Reshaping a nanobody against nucleoside 2-deoxyribosyltransferase

A tyrosine on a helix of the target, a bacterial nucleoside 2-deoxyribosyltransferase, lies where the starting nanobody's CDR1, CDR3 and framework converge. All structures and outcomes here are predictions, with no measured affinity behind them.

Target sequence: MPTIAICSSADFYEQVNEIADQLTELGYTPIVPHTAKVMKESGDYEVSHYKTWFDNADNYNKKAELMTKHFKEIEKSDSILVVNEAKHGIPNYIGPNVLMEMAIAFYLGKPIYILNELPENSAFEEELKGFMPTVLGGQLEAIQ

Starting nanobody: EVQLVESGGGLVQAGGSLRLSCVASGITVEDYMLAWYRQPPGNERDWVATIDGSTILYADSVKGRFTVSRDNAKNTLYLQMNSLEPEDTATYYCWDYWNIIWGQGTLVTVSS

Structure prediction before any mutation:
């Protein structure tokens, strides 16, 4: 079955885990970010409990390890799904980490699906449109 | 194989103290991001503390009363619990972020 790496702000990881279950029911093999798996097992979806690098610059090696792990997951996947929900009142939010993941998928020639509409008034508007993502309109069934 | 084994739980009166231990194998407590969680009877697990390198984060409900530490020679993570309250009654779990593994848990009962 096709493998889909899910790319998302950590604020949406509870929704990511729900979407992963839905993708499995649709016949896909979802790959979720490591911290999303951790949150599912712990039941603790508070991002600040996991991000130790904000309080100690020496812990940015953990950030780098997480980034590298997910980039390798994207490389091994058939496609990516961007989960772009509302964050702090900004609809369809895509942050810098997800932008980088989209860039990797784009460079590797992998289909990029985005769950909701592209964010309006994004600082990354040119880049996001340039990646030519397939907008699903909230419907996972639209993935080919 | 990674294993985490908690111990040190028991019955204690309110205001008392306990020290919990989590002995690790298959990882080094110095190099891994570890956490303490607790599950009160009939409730969901609550986060207690995270330790990662020299960084320790605490839940607001335990700050100033609980202290996390390590003994690298014994490959053991500790949770020192002071000024215990009945609300601290729970099964306490050691947790490994990278391997996504719980210990078996150790029960702490705080009587009023």
């Amino acid at each position: 079955m096709p493998t889909i790496a899910i790319c998302s702000s950590a604020d949406f990881y509870e929704q990511v885990n729900e979407i992963a279950d839905q993708l499995t029911e649709l016949g896909y093999t979802p790959i979720v970010p490591h911290t999303a798996k951790v949150m599912k097992e712990s039941g603790d979806y508070e991002v600040s409990h996991y991000k130790t690098w904000f309080d100690n610059a020496d812990n940015y090696n953990k950030k780098a390890e997480l980034m590298t792990k997910h980039f390798k997951e994207i490389e091994k996947s058939d496609s990516i799904l961007v989960v772009n929900e509302a964050k702090h009142g900004i609809p369809n939010y895509i942050g810098p980490n997800v932008l980088m993941e989209m860039a990797i998928a784009f460079y590797l020639g992998k289909p990029i699906y985005i769950l909701n509409e592209l964010p309006e008034n994004s600082a990354f508007e040119e880049e996001l449109k340039g990646f030519m993502p397939t907008v699903l309109g909230g419907q996972l069934e639209a993935i080919q | 194989e990674v294993q985490l084994v908690e111990s040190g739980g028991g019955l204690v009166q309110a205001g008392g103290s306990l020290r919990l231990s989590c002995v690790a194998s298959g990882i080094t407590v110095e190099d891994y991001m570890l956490a303490w969680y607790r599950q009160p009877p009939g409730n969901e697990r609550d986060w207690v503390a995270t330790i990662d390198g020299s960084t320790i984060l605490y839940a607001d409900s335990v700050k100033g009363r609980f202290t996390v530490s390590r003994d690298n020679a014994k490959n053991t993570l500790y949770l020192q619990m002071n000024s215990l309250e009945p609300e601290d009654t729970a099964t306490y779990y050691c947790w490994d972020y990278w391997n996504i593994i719980w210990g078996q848990g150790t029960l702490v009962t705080v009587s009023s």

Numbering runs sequentially along each chain, not by an antibody scheme. Swapped residues belong to the binder, and the residues they touch belong to the target. Each design is built on and compared with the baseline, the best design so far.

The first design combines D31W, at a CDR1 position with no steady contact, with S54H and T55M in CDR2. Both old hydroxyl residues hydrogen-bond to target N56, and T55 also to N59. Predicted affinity falls sharply, and no reliable pose emerges. Bulkier side chains may fit this polar patch poorly.

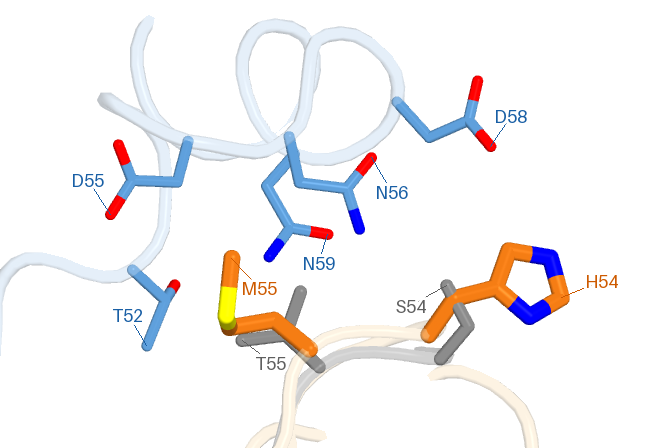
T55M and S54H near target N56 and N59, with old side chains gray, new ones orange and target residues blue. Each close-up shows one of several predicted models, with close polar atoms joined by dashes; the text follows the consensus of the predictions, so the two can differ.

Next come D52N and Y97E. D52, in CDR2, hydrogen-bonds to target T52 and N59 and forms a salt bridge with K62. Y97, in CDR3, lies against target H34, V38, Y50 and L66 and hydrogen-bonds to H34 and T35. The calculation strongly disfavors the pair and cannot place the binder confidently. Neutral asparagine cannot keep the salt bridge, and glutamate brings charge to a largely nonpolar patch; either could be responsible.

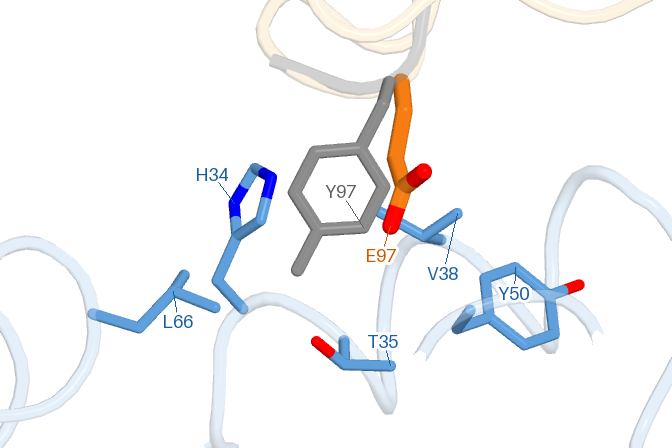
Y97E beside target H34, V38, Y50 and L66.

D31Q changes the idle CDR1 aspartate, while Y97M replaces the ring lying on target V38 and Y50. Predicted affinity is essentially unchanged. Q31 grazes target K62, which binder W98 no longer rests on, and M97 keeps V38 and Y50. The tyrosine's ring and hydrogen bonds appear dispensable here.

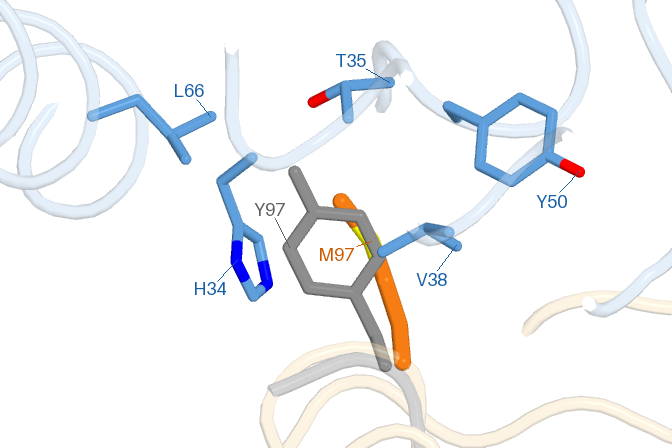
Y97M beside target V38 and Y50.

D31L and Y97N revisit the same positions, one free and one against the target's helices. This design comes out far behind in the prediction, without a dependable pose. Asparagine's polar amide may cover target V38 and Y50 poorly, though L31 could contribute.

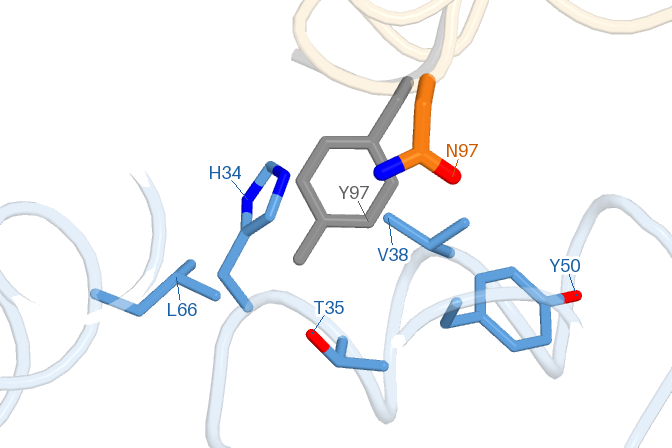
Y97N beside target H34, V38 and Y50.

S54E replaces the serine bonded to target N56, and Y97K the tyrosine against V38 and L66. Together they are predicted to be very damaging, and the binding mode is unresolved. Burying lysine's charge is one plausible cost.

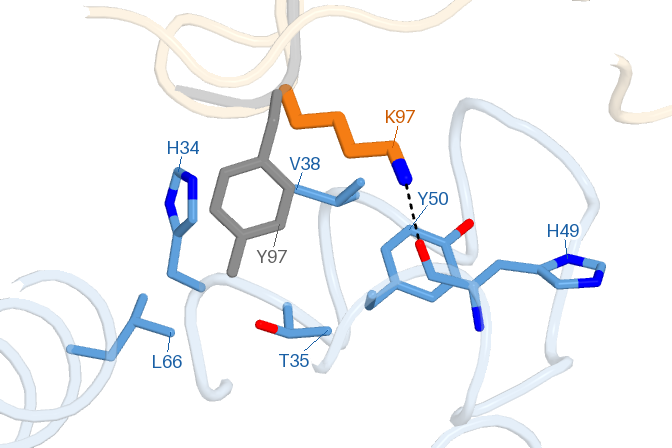
Y97K beside target V38, Y50 and L66.

T50V, D52G and S54G alter CDR2, where T50 hydrogen-bonds to the backbone of target H49, D52 pairs with K62 and S54 bonds to N56. Predicted affinity is much lower, with no trustworthy pose. The swaps strip away polar groups, and the glycines may also loosen the loop.

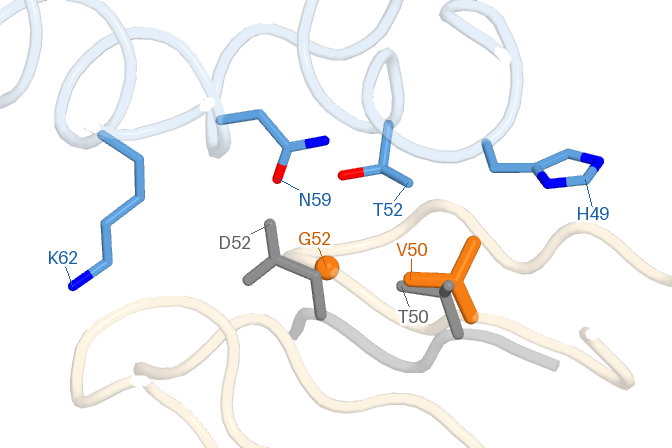
D52G and T50V near target H49, T52 and K62.

In CDR1, D31T changes the unengaged aspartate and M33H replaces a methionine touching target Y50, T52 and K62. The design comes out ahead in the prediction and becomes the baseline. The backbone at T31 now hydrogen-bonds to target K62, while H33 keeps only Y50. Binder T55 gains a bond to the backbone of target T52, and binder W98 leaves K62. The new hydrogen bonds may outweigh the lost packing.

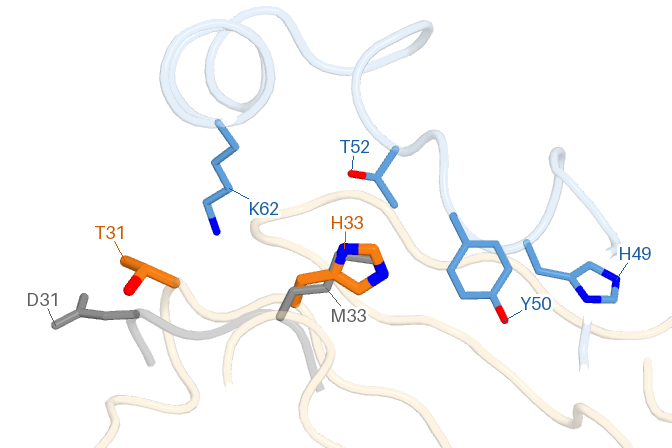
M33H and D31T near target Y50, T52 and K62.

G53T adds a side chain where CDR2 brushes target N59 and K62, and Y97L replaces the ring spanning H34 to L66. Predicted affinity decreases greatly. T53 hydrogen-bonds to target N59, but L97 retains only its backbone bond to H34. Binder H33 loses target Y50, and binder T55 its bond to target T52. Having both 33 and 97 off that tyrosine may be the main cost.

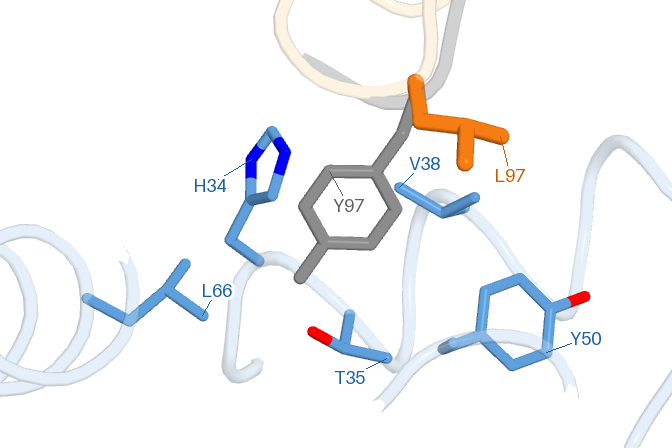
Y97L beside target H34, V38 and Y50.

Y32V changes a CDR1 residue without a lasting contact, and D52I replaces the partner of target T52, N59 and K62. The calculation puts this design far behind and finds no convincing pose. Isoleucine offers neither charge nor side-chain hydrogen bonds, although Y32 might also support its own loop.

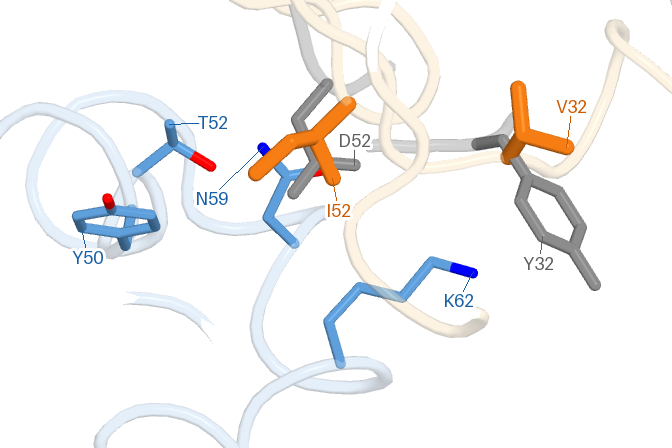
D52I and Y32V near target T52, N59 and K62.

T55S and L57K follow in CDR2. T55 bonds to target T52 and N59, while L57 only skims S48, H49, K51 and T52. Predicted affinity increases, and both swaps join the baseline. S55 hydrogen-bonds to target D55, and K57 reaches the backbones of S48 and K51. Lysine's amino group plausibly suits this polar edge, though its share of the gain is unknown.

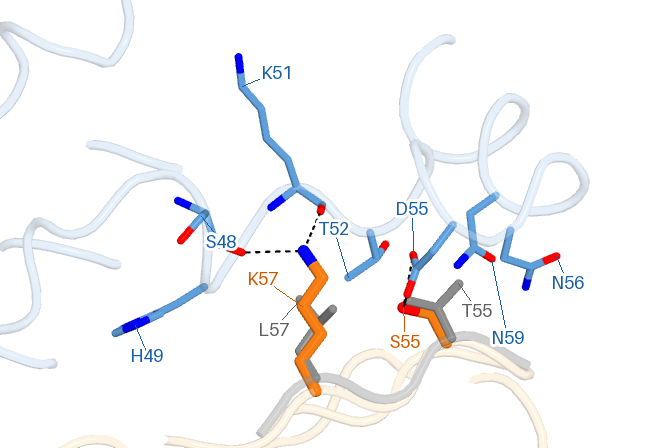
T55S and L57K near target S48, K51, T52 and D55.

The next design carries G53V, K57I and I100V. G53 lies close to target N56 and K62, K57 bonds to S48 and K51, and I100, in CDR3, rests on H34, K37, V38 and E41. The combination is heavily disfavored by the calculation, leaving the pose uncertain. Crowding at 53, lost bonds at 57 and reduced reach at 100 are all possible causes.

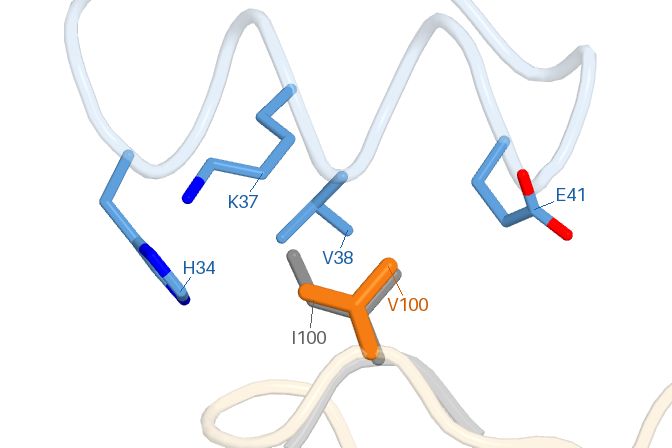
I100V beside target H34, K37, V38 and E41.

D52E lengthens the partner of target K62, K57L replaces the lysine bonded to S48 and K51, and Y97F removes the hydroxyl near T35. Predicted affinity is far lower. E52 keeps its hydrogen bonds but not the salt bridge, L57 merely leans on target D55, and F97 keeps its packing without the T35 bond. Binder T31 also loses K62. Charge alone seems insufficient at 52 without the right geometry.

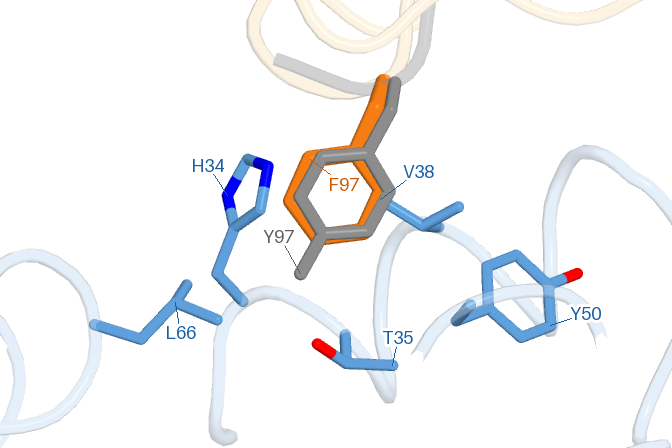
Y97F beside target H34, T35 and Y50.

T31R, T50D and I100L change residues contacting target K62, the H49 backbone and the helix around V38, respectively. This design falls behind in the prediction. R31 preserves the backbone bond, but D50 hardly reaches target H49 and L100 loses H34. Binder Y37 gives up its bond to target Y50, and binder Y97 its packing on H34 and bond to T35, suggesting a wider loosening.

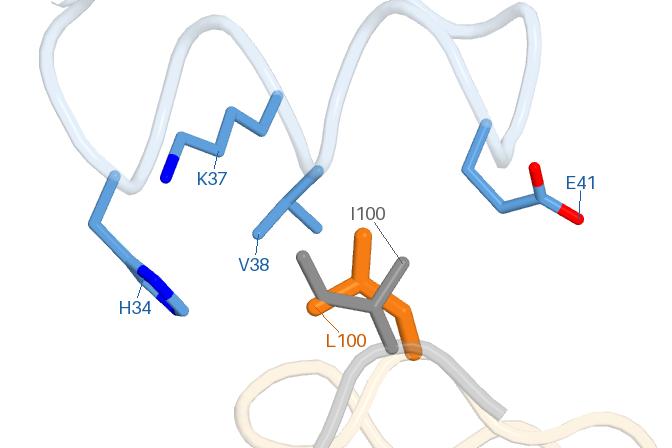
I100L beside target H34, K37, V38 and E41.

S54Y replaces the serine at target N56, while Y97P and W98L replace CDR3 aromatics that both touch H34 and L66. The changes are predicted to be severely damaging, and no pose is secure. Lost aromatic surface and proline's backbone constraint are reasonable suspects.

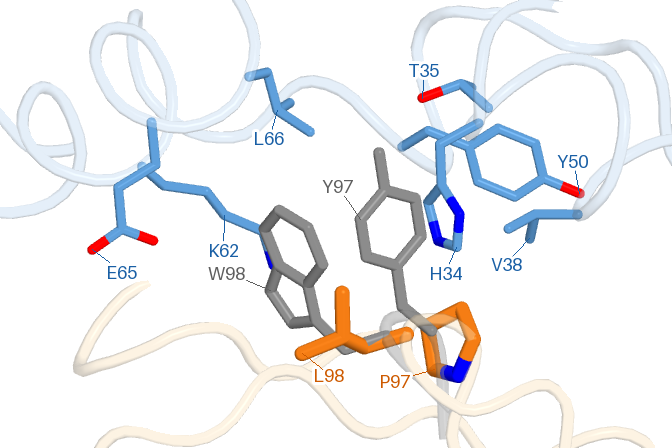
Y97P and W98L near target H34, Y50 and L66.

T50V removes the hydroxyl near the backbone of target H49, and I100V shortens the side chain spanning H34 to E41. Predicted affinity decreases. V50 only brushes target H49 and T52, and V100 keeps just V38 and E41. Even conservative swaps can apparently matter when they remove a hydrogen bond or shorten reach.

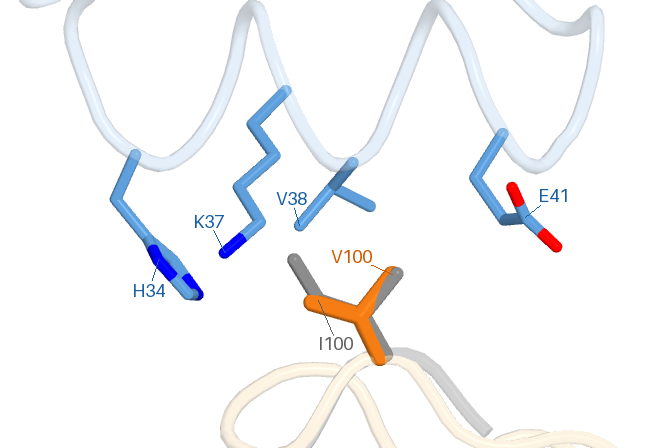
I100V beside target H34, K37, V38 and E41.

T31D changes the residue bonded to target K62, Y97F the one bonded to T35, and I100E the one between K37 and E41. The calculation strongly disfavors this design. D31 keeps the backbone bond, and F97 packs without bonding to T35. E100 forms a salt bridge with target K37 but sits near the like charge of E41, which binder W95 no longer packs against. Repulsion may cancel the new attraction.

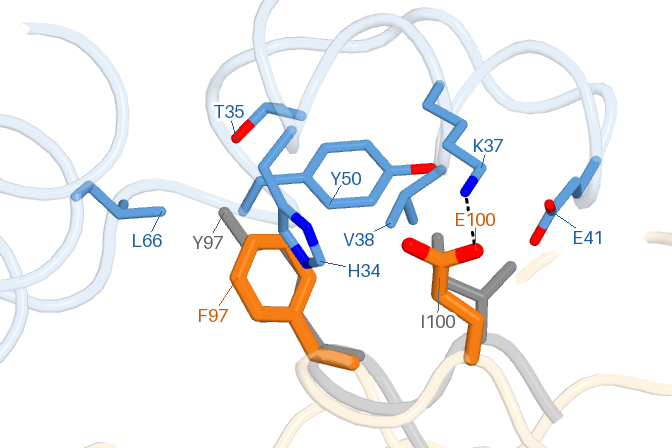
Y97F and I100E near target T35, K37 and E41.

T28D alters a CDR1 residue with no steady contact, T50H the partner of the target H49 backbone, and Y97T the broadly packed CDR3 tyrosine. The set is predicted to be advantageous and becomes the baseline. D28 stays unengaged. H50 keeps the backbone bond and adds packing on target H49 and T52, while binder H33 gains its own bond to that backbone. T97 touches only target Y50, binder Y37 loses its bond to Y50, and binder K57 trades its backbone bonds for a salt bridge with target D55. The closer fit around H49 may drive the gain; the contacts do not show whether Y97T helps.

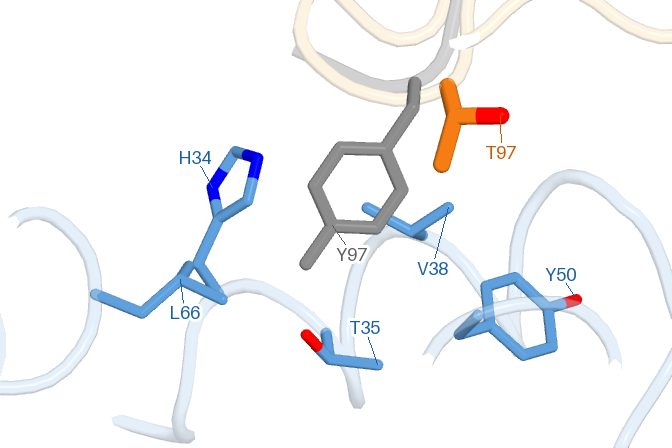
Y97T beside target H34, V38 and Y50.

This last design is the best overall, carrying T28D, D31T, M33H, T50H, T55S, L57K and Y97T. Its predicted affinity is far higher than the starting nanobody's, and its interface is confidently modelled.

Final nanobody: EVQLVESGGGLVQAGGSLRLSCVASGIDVETYHLAWYRQPPGNERDWVAHIDGSSIKYADSVKGRFTVSRDNAKNTLYLQMNSLEPEDTATYYCWDTWNIIWGQGTLVTVSS

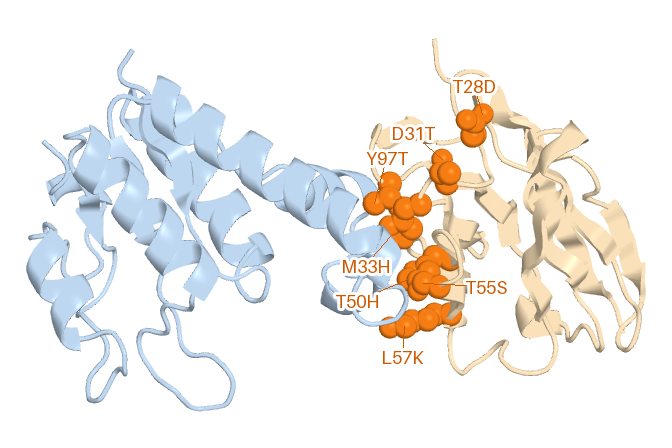
The final complex, with the target pale blue, the binder pale orange and side chains changed from the start as orange spheres.

Since swaps always come in groups, the lessons for single positions are inferences. The predictions favor histidines at binder 33 and 50, bonding to the backbone of target H49, and aspartate at 52 for target T52, N59 and K62. They favor serine at 55 with lysine at 57 near target D55, and isoleucine at 100 along the helix from H34 to E41. Binder Y37, W47, W95, W98 and W102 supply aromatic packing throughout. Position 97 need not be aromatic: threonine and methionine both work in the model while touching target Y50, though phenylalanine designs keep that contact and still fall behind. The predictions argue against charge at 97, an acid at 100, losing the hydrogen bond at 50, and replacing G53, S54 or especially D52.